# Mutating a nanobody against ubiquitin conjugation factor E4 A

The target is ubiquitin conjugation factor E4 A, a protein of the ubiquitination machinery, and the sequence used may represent only one domain.

Target sequence: MTNIKHNRSTYFFVINTVKIKTHIIAVQQKENDAVYDDAPDEYLDPITSTLMVDPVMLPSSRQIIDRSTIARHLLSDQTDPFNRNPLRMQDVIPQSELKQEIEQWKMSRHRQQS

Starting nanobody: QVQLQESGGGLVQPGGSLRLSCAASGDISIFEIMGWYRQSPGKQRELVATILSSGSTMHVYSVKGRFTISRENAKNAWYLQMNSLKPEDTGVYYCHARESRYSRSWGQGTQVTVSS

Predicted structure:
């Protein structure tokens, strides 16, 4: 049985000197809580309220959500959770511009904090 | 901005149950997402469960089968039924609502302590 590995066992990552004790994994947005508590709401996954890593748009509801969040939902229910219309993982629409915006915001925060 | 108030927290033994309530000061039918989050000592706030306007629910794996989120639009409230409580469930529980991408509300939090 697979735990929610993104939430517990491998969230930490070594990224900067402010929160050294909290980092043990790569791609470190969860590794430094202080970095993301001021994230713009539009960069947050609407379900988890955490910073999105790979934002996608659901075609029928047009909602933007992290790929990991919708992938987990689709294991249980092959629907768009916002309107119950059918949804398959191949139909989600990657949001490359938003992903780049989030990455740029993350980089600017690290410069200011370090 | 709608105000949210949690109730139902307290001290309970392992294996026990609690029911949390979130009362909203306004009509909850406008919310796209209603949820429960918790913050354990020394950790950041994390998702526990959500219910969407469609009625779809999502629970994190660590509480699946033990916790159930529900809502009552007529009472402007939603709930978290917590069964089979474990010490790891100890923390401050916050209710949360999203009307839109740019409009969100949080409650003040209610303490849940699971201890013998």
């Amino acid at each position: 049985m697979t735990n929610i590995k993104h939430n517990r066992s491998t969230y930490f990552f070594v990224i900067n000197t402010v929160k050294i004790k909290t980092h043990i994994i790569a791609v470190q947005q969860k590794e430094n809580d202080a970095v993301y508590d001021d994230a713009p709401d539009e960069y947050l996954d609407p379900i988890t309220s955490t910073l999105m890593v790979d934002p996608v748009m659901l075609p029928s509801s047009r909602q933007i959500i992290d790929r990991s969040t919708i992938a987990r939902h689709l294991l249980s229910d092959q629907t768009d959770p916002f309107n119950r219309n059918p949804l398959r993982m191949q139909d989600v629409i990657p949001q490359s511009e938003l992903k780049q915006e989030i990455e740029q915001w993350k980089m600017s925060r690290h410069r200011q904090q370090s | 901005q709608v105000q949210l108030q949690e109730s139902g927290g307290g001290l309970v033994q392992p294996g026990g149950s609690l029911r949390l309530s979130c009362a909203a000061s306004g009509d909850i039918s406008i919310f796209e997402i209603m949820g429960w989050y918790r913050q354990s000592p020394g950790k950041q706030r994390e998702l526990v469960a959500t219910i969407l306007s469609s009625g779809s629910t999502m629970h994190v794996y660590s509480v699946k089968g033990r916790f159930t989120i529900s809502r009552e639009n007529a009472k402007n409230a939603w709930y978290l039924q917590m069964n089979s409580l474990k010490p790891e469930d100890t923390g401050v529980y916050y209710c949360h609502a999203r009307e839109s991408r740019y409009s969100r509300s949080w409650g003040q939090g209610t303490q849940v302590t699971v201890s013998s």

The site consists mostly of loops, around target residues 44–49 and 77–84, with nearby helix and strand residues. Numbering runs sequentially along each chain rather than by an antibody scheme. Mutated residues always belong to the binder, and the partners they touch to the target. All structures and outcomes here are computed, and none is measured.

## 1. Leu52 to Ile

Leu52, in CDR2, rests against the target's Ile47, Pro81 and Phe82. Built from the starting design, the Ile mutant is predicted to be a far weaker binder. No reliable binding arrangement emerges. Because the residues are isomers, the likely cause is shape: isoleucine branches closer to the backbone.

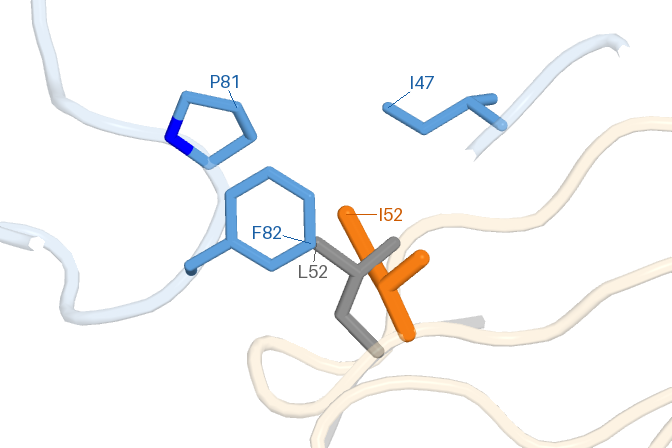
Leu52 to Ile beside target Ile47, Pro81 and Phe82, with the old side chain gray, the new one orange and the target's residues blue. The close-ups each come from a single predicted structure, whose polar contacts are dashed; a bond that most other predictions lack is treated as absent in the text.

## 2. Leu52 to Met and Arg98 to Ile

Leu52 covers the same nonpolar patch, while Arg98 in CDR3 lies against Pro46. Relative to the best design so far, the pair is likely detrimental to binding. Both replacements keep their partners, but binder Ser56 loses its hydrogen bond to the Pro81 backbone. Neither mutation can be blamed separately.

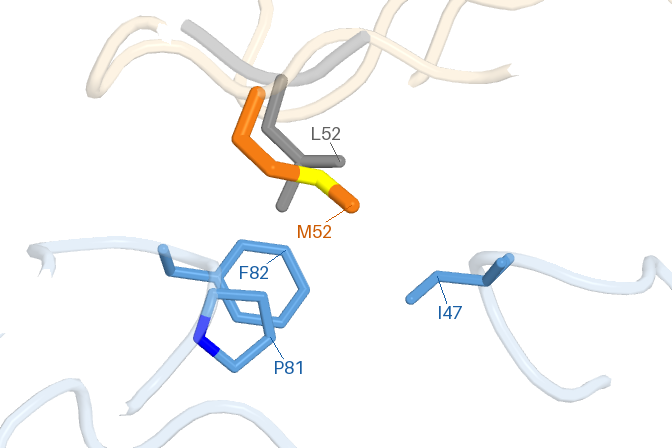
Leu52 to Met, with target Ile47, Pro81 and Phe82.

## 3. Ser53 to Gly

Ser53 in CDR2 only grazes Phe82. The mutant's interface is predicted to bind about as well as before. Glycine makes no lasting contact, suggesting that the serine side chain contributes little. The starting design is retained.

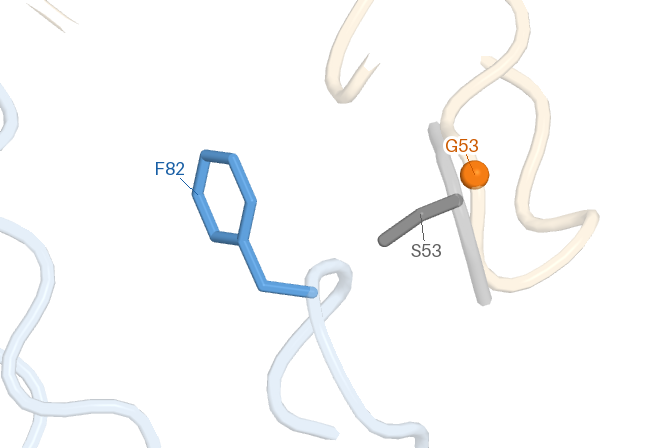
Ser53 to Gly, with target Phe82.

## 4. Leu52 to Tyr

Tyrosine replaces the leucine touching Ile47, Pro81 and Phe82. This mutant is predicted to bind more weakly than the best design so far. The ring keeps those partners, but binder Met58 leaves target Ile47 and the Ser56 hydrogen bond disappears. Despite new contacts elsewhere, the bulkier ring probably disturbs its neighbours.

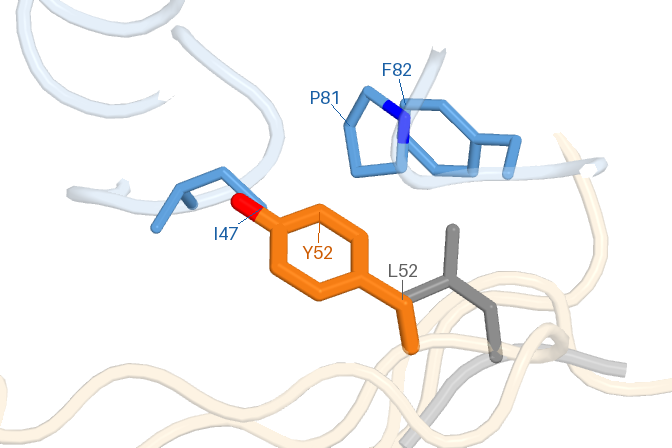
Leu52 to Tyr, with target Ile47, Pro81 and Phe82.

## 5. Leu52 to Val

Valine shortens the side chain facing Ile47, Pro81 and Phe82. The mutation is expected to harm binding relative to the best design so far. The complex cannot be modelled with confidence, as with isoleucine, suggesting that branching next to the backbone suits this position poorly.

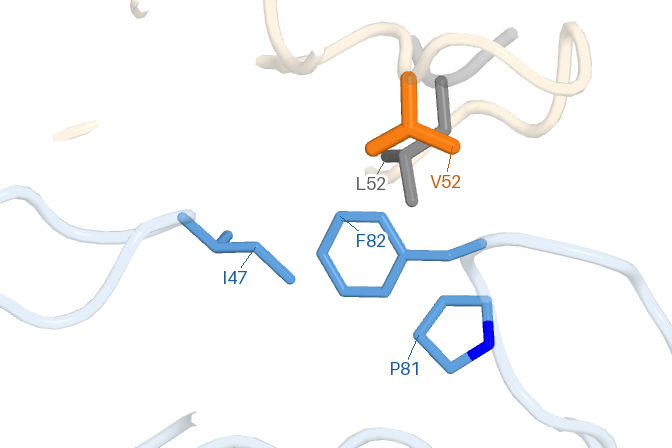
Leu52 to Val, with target Ile47, Pro81 and Phe82.

## 6. Ser54 to Arg and Gly55 to Trp

In CDR2, Ser54 hydrogen-bonds to the Pro81 backbone and, through its own backbone, to Arg84, which Gly55 brushes. The mutant's interface is predicted to bind worse. The binder moves, Trp55 lies against Asn83 and Arg84, and Arg54 finds no steady partner. The added packing apparently cannot replace the lost hydrogen bonds.

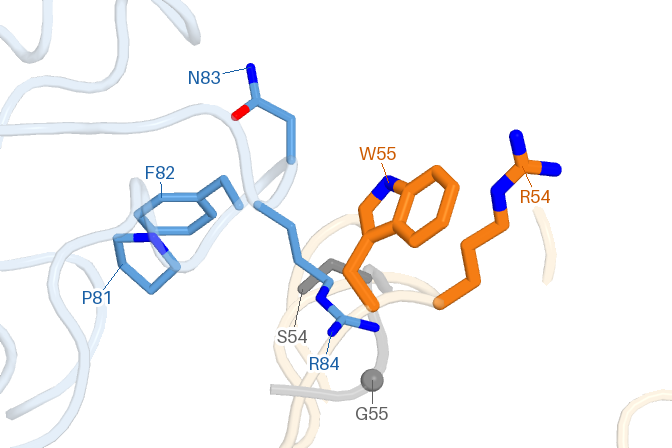
Ser54 to Arg and Gly55 to Trp, with target Pro81, Phe82, Asn83 and Arg84.

## 7. Met34 to Leu

Met34 in CDR1 has no steady contact with the target. The Leu mutant is predicted to be the stronger binder and becomes the best design so far. Leu34 also stays clear of the target, yet binder Arg104 gains hydrogen bonds to Ser49 and the Leu44 backbone. The effect is presumably indirect, perhaps through packing within the nanobody.

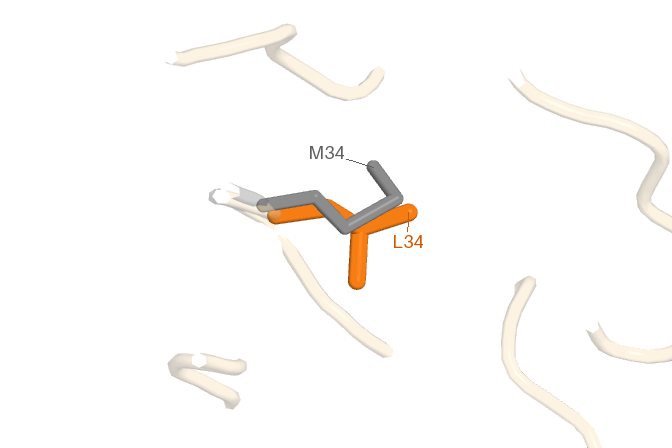
Met34 to Leu, with no target residue close enough to be drawn.

## 8. Glu32 to Gln and Met58 to Thr

Glu32 in CDR1 hydrogen-bonds to Gln63, and Met58 in CDR2 spans Ile47, His73 and Pro81. Relative to the Leu34 design, the pair is likely very detrimental to binding. Both replacements make only glancing contacts, and binder Tyr37 loses its hydrogen bond to the Ile47 backbone. Threonine may be too short, although its effect is not isolated.

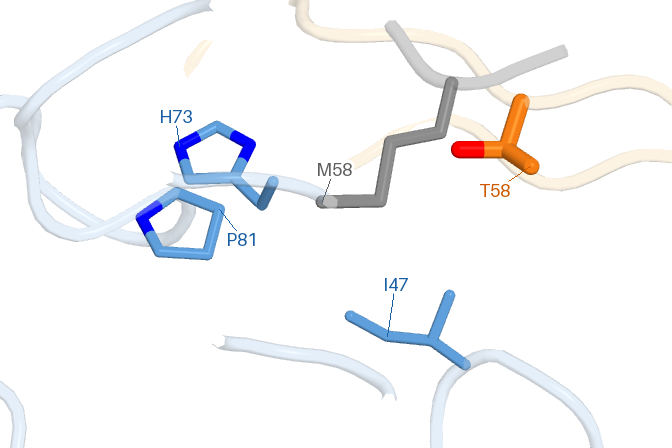
Met58 to Thr, with target Ile47, His73 and Pro81.

## 9. Glu32 to Asn and Gly55 to Glu

Glu32 bonds to Gln63, and the Gly55 backbone now bonds to Arg84. The mutant's interface is predicted to bind much worse. The binder is displaced, with Asn32 against Phe82 and Glu55 scarcely reaching Arg84. Both hydrogen bonds are gone, and the opposite charges form no compensating salt bridge.

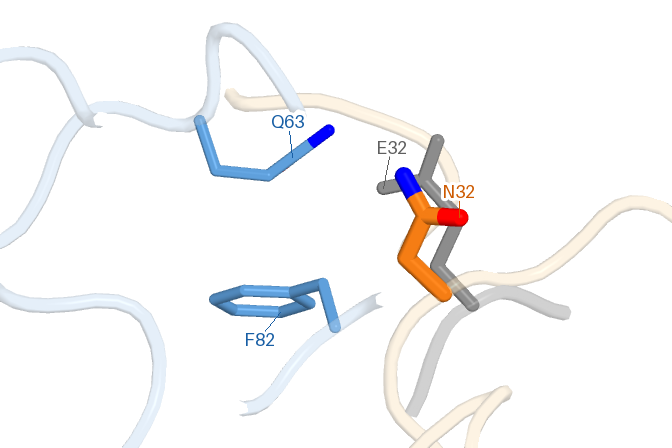
Glu32 to Asn, with target Gln63 and Phe82.

## 10. Ser54 to Asn and Tyr102 to Arg

Ser54 bonds to Pro81 and Arg84 and touches Phe82, while Tyr102 in CDR3 rests on Glu42. This mutant is predicted to bind far more weakly than the best design so far. Its placement on the target is uncertain, so contacts cannot explain the loss or assign it to either mutation.

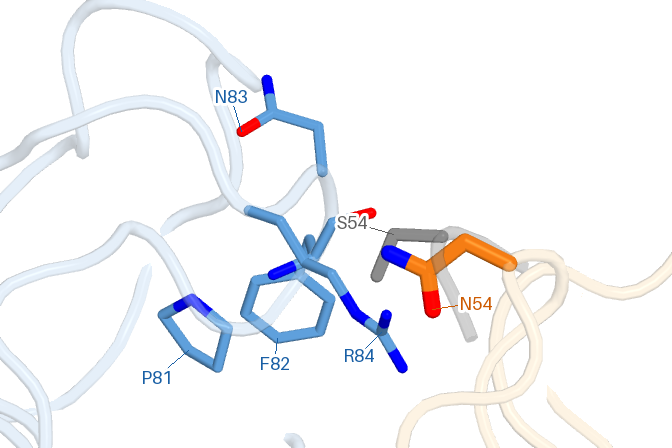
Ser54 to Asn, with target Pro81, Phe82, Asn83 and Arg84.

## 11. Gly55 to Phe and Arg98 to Gly

Gly55 makes its backbone bond to Arg84, and Arg98 leans on Pro46. Together the mutations are expected to be strongly detrimental to binding. Phe55 keeps the bond, but Gly98 leaves Pro46 and the binder repositions. Lost packing may contribute, as may replacing a flexible glycine at position 55.

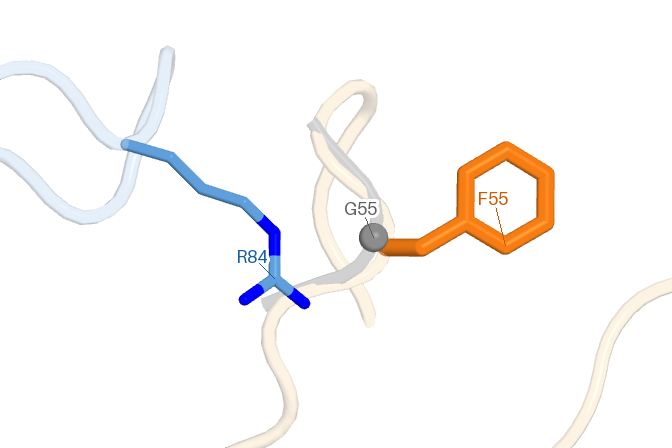
Gly55 to Phe near target Arg84, with the old binder laid onto the new pose.

## 12. Ser56 to Ile and Arg98 to Tyr

Ser56 in CDR2 touches Pro81 and bonds to its backbone, while Arg98 contacts Pro46. The mutant's interface is predicted to bind better, and both mutations join Leu34 in the best design so far. Ile56 lies against Pro81 and Arg84, and Tyr98 against Pro46. Nonpolar packing, including an aromatic ring against proline, plausibly outweighs the hydrogen bonds lost from binder positions 32, 37 and 56. The mutations share the credit.

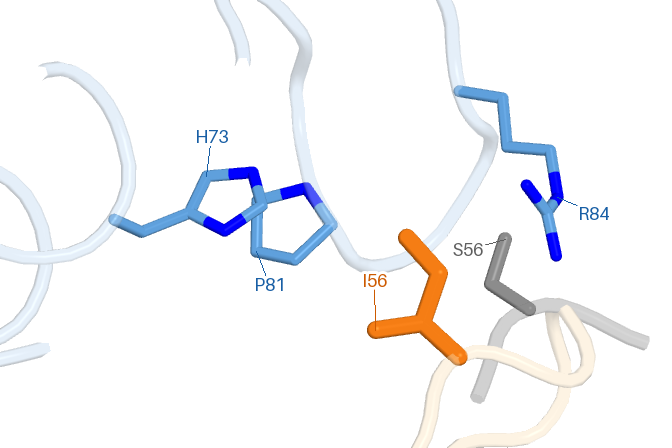
Ser56 to Ile, with target His73, Pro81 and Arg84.

## 13. Arg101 to Glu

Arg101 in CDR3 bonds to the Glu42 backbone and touches Glu42, Ile64 and Leu98. The Glu mutant is predicted to bind far more weakly than the best design so far. Glu101 merely skims Asp41 and Glu42, the binder moves, and its Tyr102 and Arg104 lose contacts with those residues. Repulsion by this acidic patch is a likely contributor.

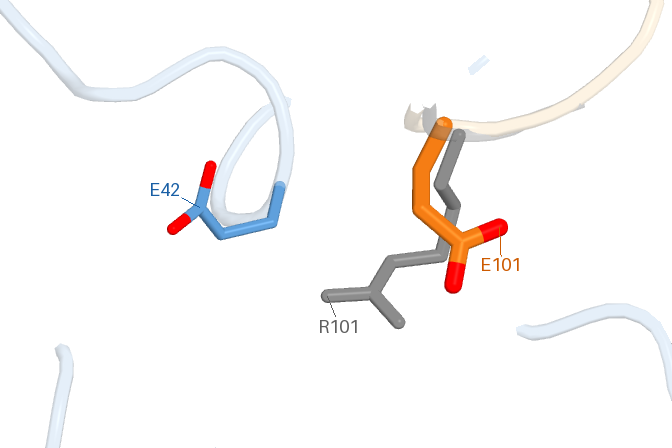
Arg101 to Glu near target Glu42, with the old binder laid onto the new pose.

## 14. Arg101 to Tyr

Tyrosine replaces the arginine that reaches Glu42, Ile64 and Leu98. The mutation is likely very detrimental to binding. Tyr101 keeps the Glu42 contacts, including the hydrogen bond, but loses Ile64 and Leu98 as the binder shifts. A neutral residue also fares poorly, then, which suggests that arginine's positive charge and reach matter.

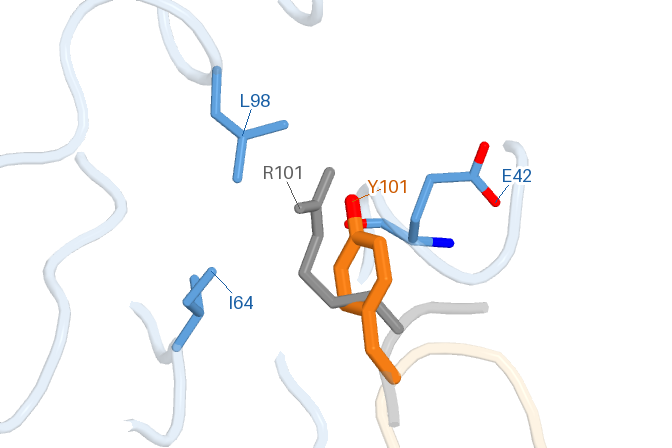
Arg101 to Tyr, with target Glu42, Ile64 and Leu98.

## 15. Leu52 to Ser and Tyr98 to Phe

Leu52 covers Ile47, Pro81 and Phe82, and Tyr98 covers Pro46. The mutant's interface is predicted to bind much worse. Phe98 retains its contact, whereas Ser52 trades its packing for a bond to the Pro81 backbone, and binder Ser54 loses its own bond there. Uncovering the nonpolar patch is the likelier cause, though it is not isolated.

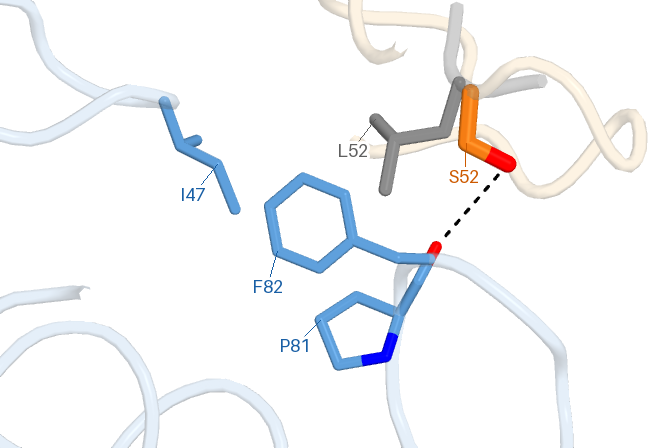
Leu52 to Ser, with target Ile47, Pro81 and Phe82.

## 16. Glu32 to Leu and Ser53 to Asn

Glu32 now rests against Phe82 without bonding to Gln63, and Ser53 grazes Phe82. This mutant is predicted to be the stronger binder, so both mutations enter the best design so far. The binder resettles with Leu32 against Gln63 and Phe82, Asn53 remains peripheral, and binder Arg104 bonds to the Leu44 backbone. Leucine probably suits the aromatic ring better than a carboxylate does, although Asn53 may contribute.

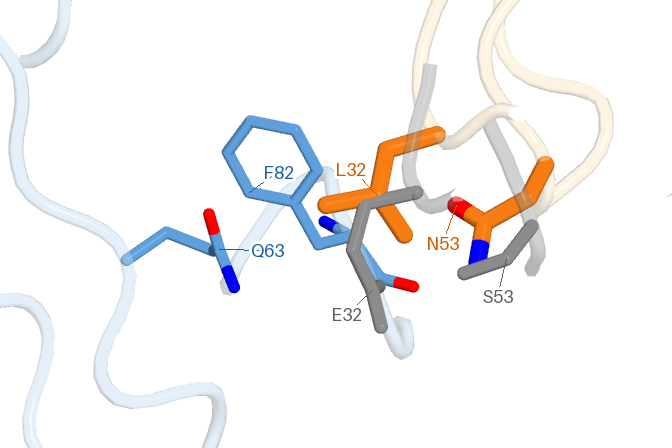
Glu32 to Leu and Ser53 to Asn, with target Gln63 and Phe82.

## 17. Asn53 to Arg and Tyr98 to Ile

Asn53 lightly touches Phe82, and Tyr98 lies against Pro46. The pair is expected to be highly detrimental to binding. Both contacts persist, but the binder moves and its framework Trp106 leaves Ser49. These modest changes do not readily explain so large a loss.

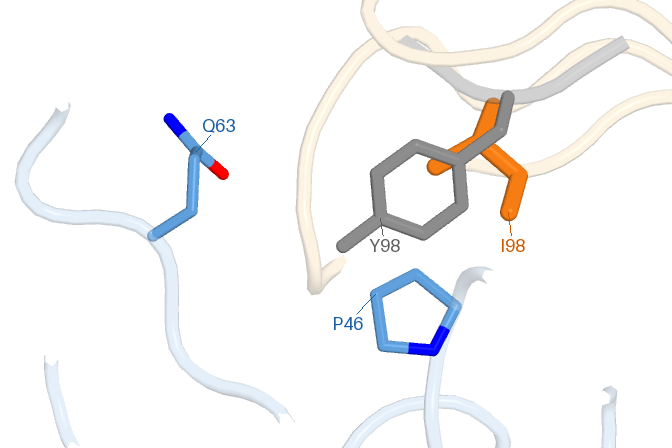
Tyr98 to Ile, with target Pro46 and Gln63.

## 18. Ser54 to Phe and Arg104 to Asn

Ser54 bonds to Pro81 and Arg84, while Arg104 in CDR3 bonds to the backbones of Asp41 and Leu44. The mutant's interface is predicted to bind much worse. In an altered orientation, Phe54 lies against Phe82, Asn83 and Arg84, and Asn104 hardly reaches Asp41. Losing hydrogen bonds in both loops probably outweighs the new packing.

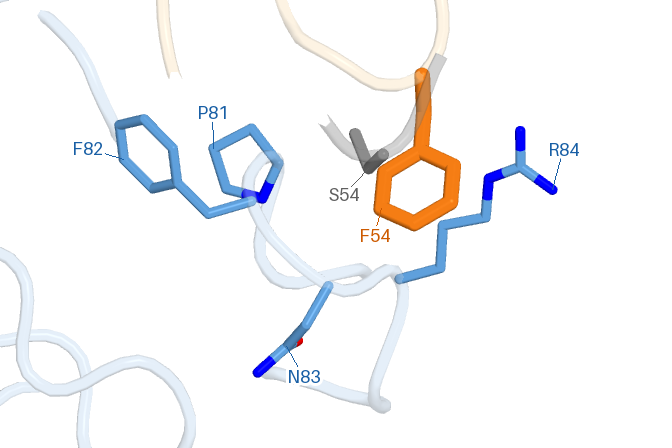
Ser54 to Phe, with target Pro81, Phe82, Asn83 and Arg84.

## 19. Ile33 to Thr and Leu52 to Lys

Ile33 in CDR1 touches Pro46, Ile47 and Phe82, adjoining Leu52 on Ile47, Pro81 and Phe82. This mutant is predicted to bind far more weakly than the best design so far. No dependable complex is modelled, plausibly because polar and charged groups now face a hydrophobic surface.

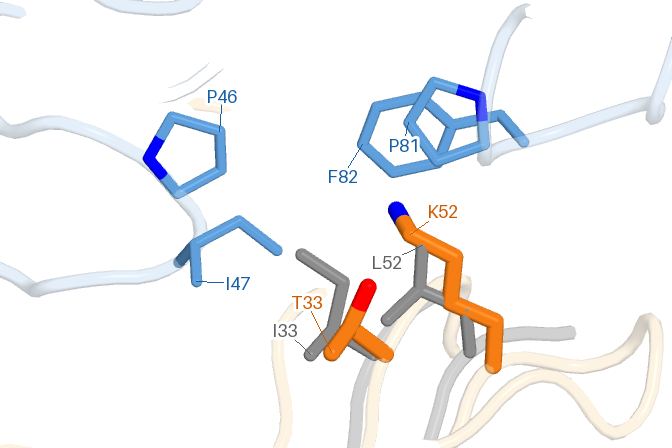
Leu52 to Lys and Ile33 to Thr near target Pro46, Ile47, Pro81 and Phe82, with the mutant laid onto the earlier design's pose.

## What the target wants from a binder

The best design overall is mutant 16, carrying Leu32, Leu34, Asn53, Ile56 and Tyr98. Its interface is modelled confidently, and its predicted binding is far better than that of the starting design.

Final sequence: QVQLQESGGGLVQPGGSLRLSCAASGDISIFLILGWYRQSPGKQRELVATILNSGITMHVYSVKGRFTISRENAKNAWYLQMNSLKPEDTGVYYCHAYESRYSRSWGQGTQVTVSS

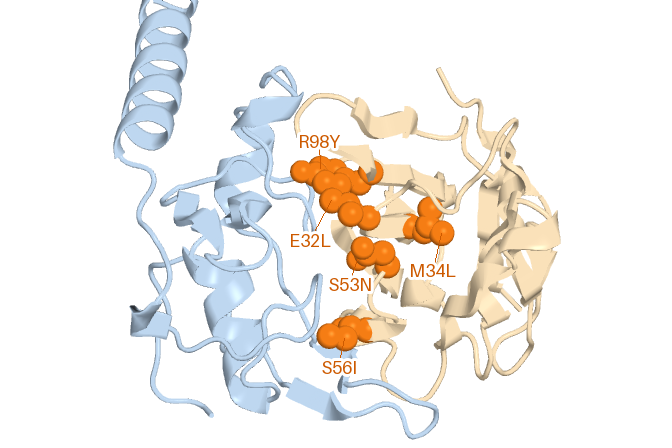
The final complex, with the target pale blue, the binder pale orange and side chains that differ from the start as orange spheres.

The predictions favor nonpolar cover over the target's Pro46, Ile47, Pro81 and Phe82, supplied by binder Leu32, Ile33, Leu52, Ile56, Met58 and Tyr98. Shape matters, since even isoleucine is a poor substitute at position 52. Behind the interface, leucine is preferred to methionine at position 34.

Around this centre, they favor hydrogen bonds to the target's backbone, from the small Ser54, framework Tyr37, and the long, positive Arg101 and Arg104 beside acidic Asp41 and Glu42. They disfavor replacing Leu52 or Arg101, where single mutations provide the clearest evidence. Enlarging Ser54 or Gly55 and shortening Met58 or Arg104 also look unfavorable, although these conclusions rest on paired mutations.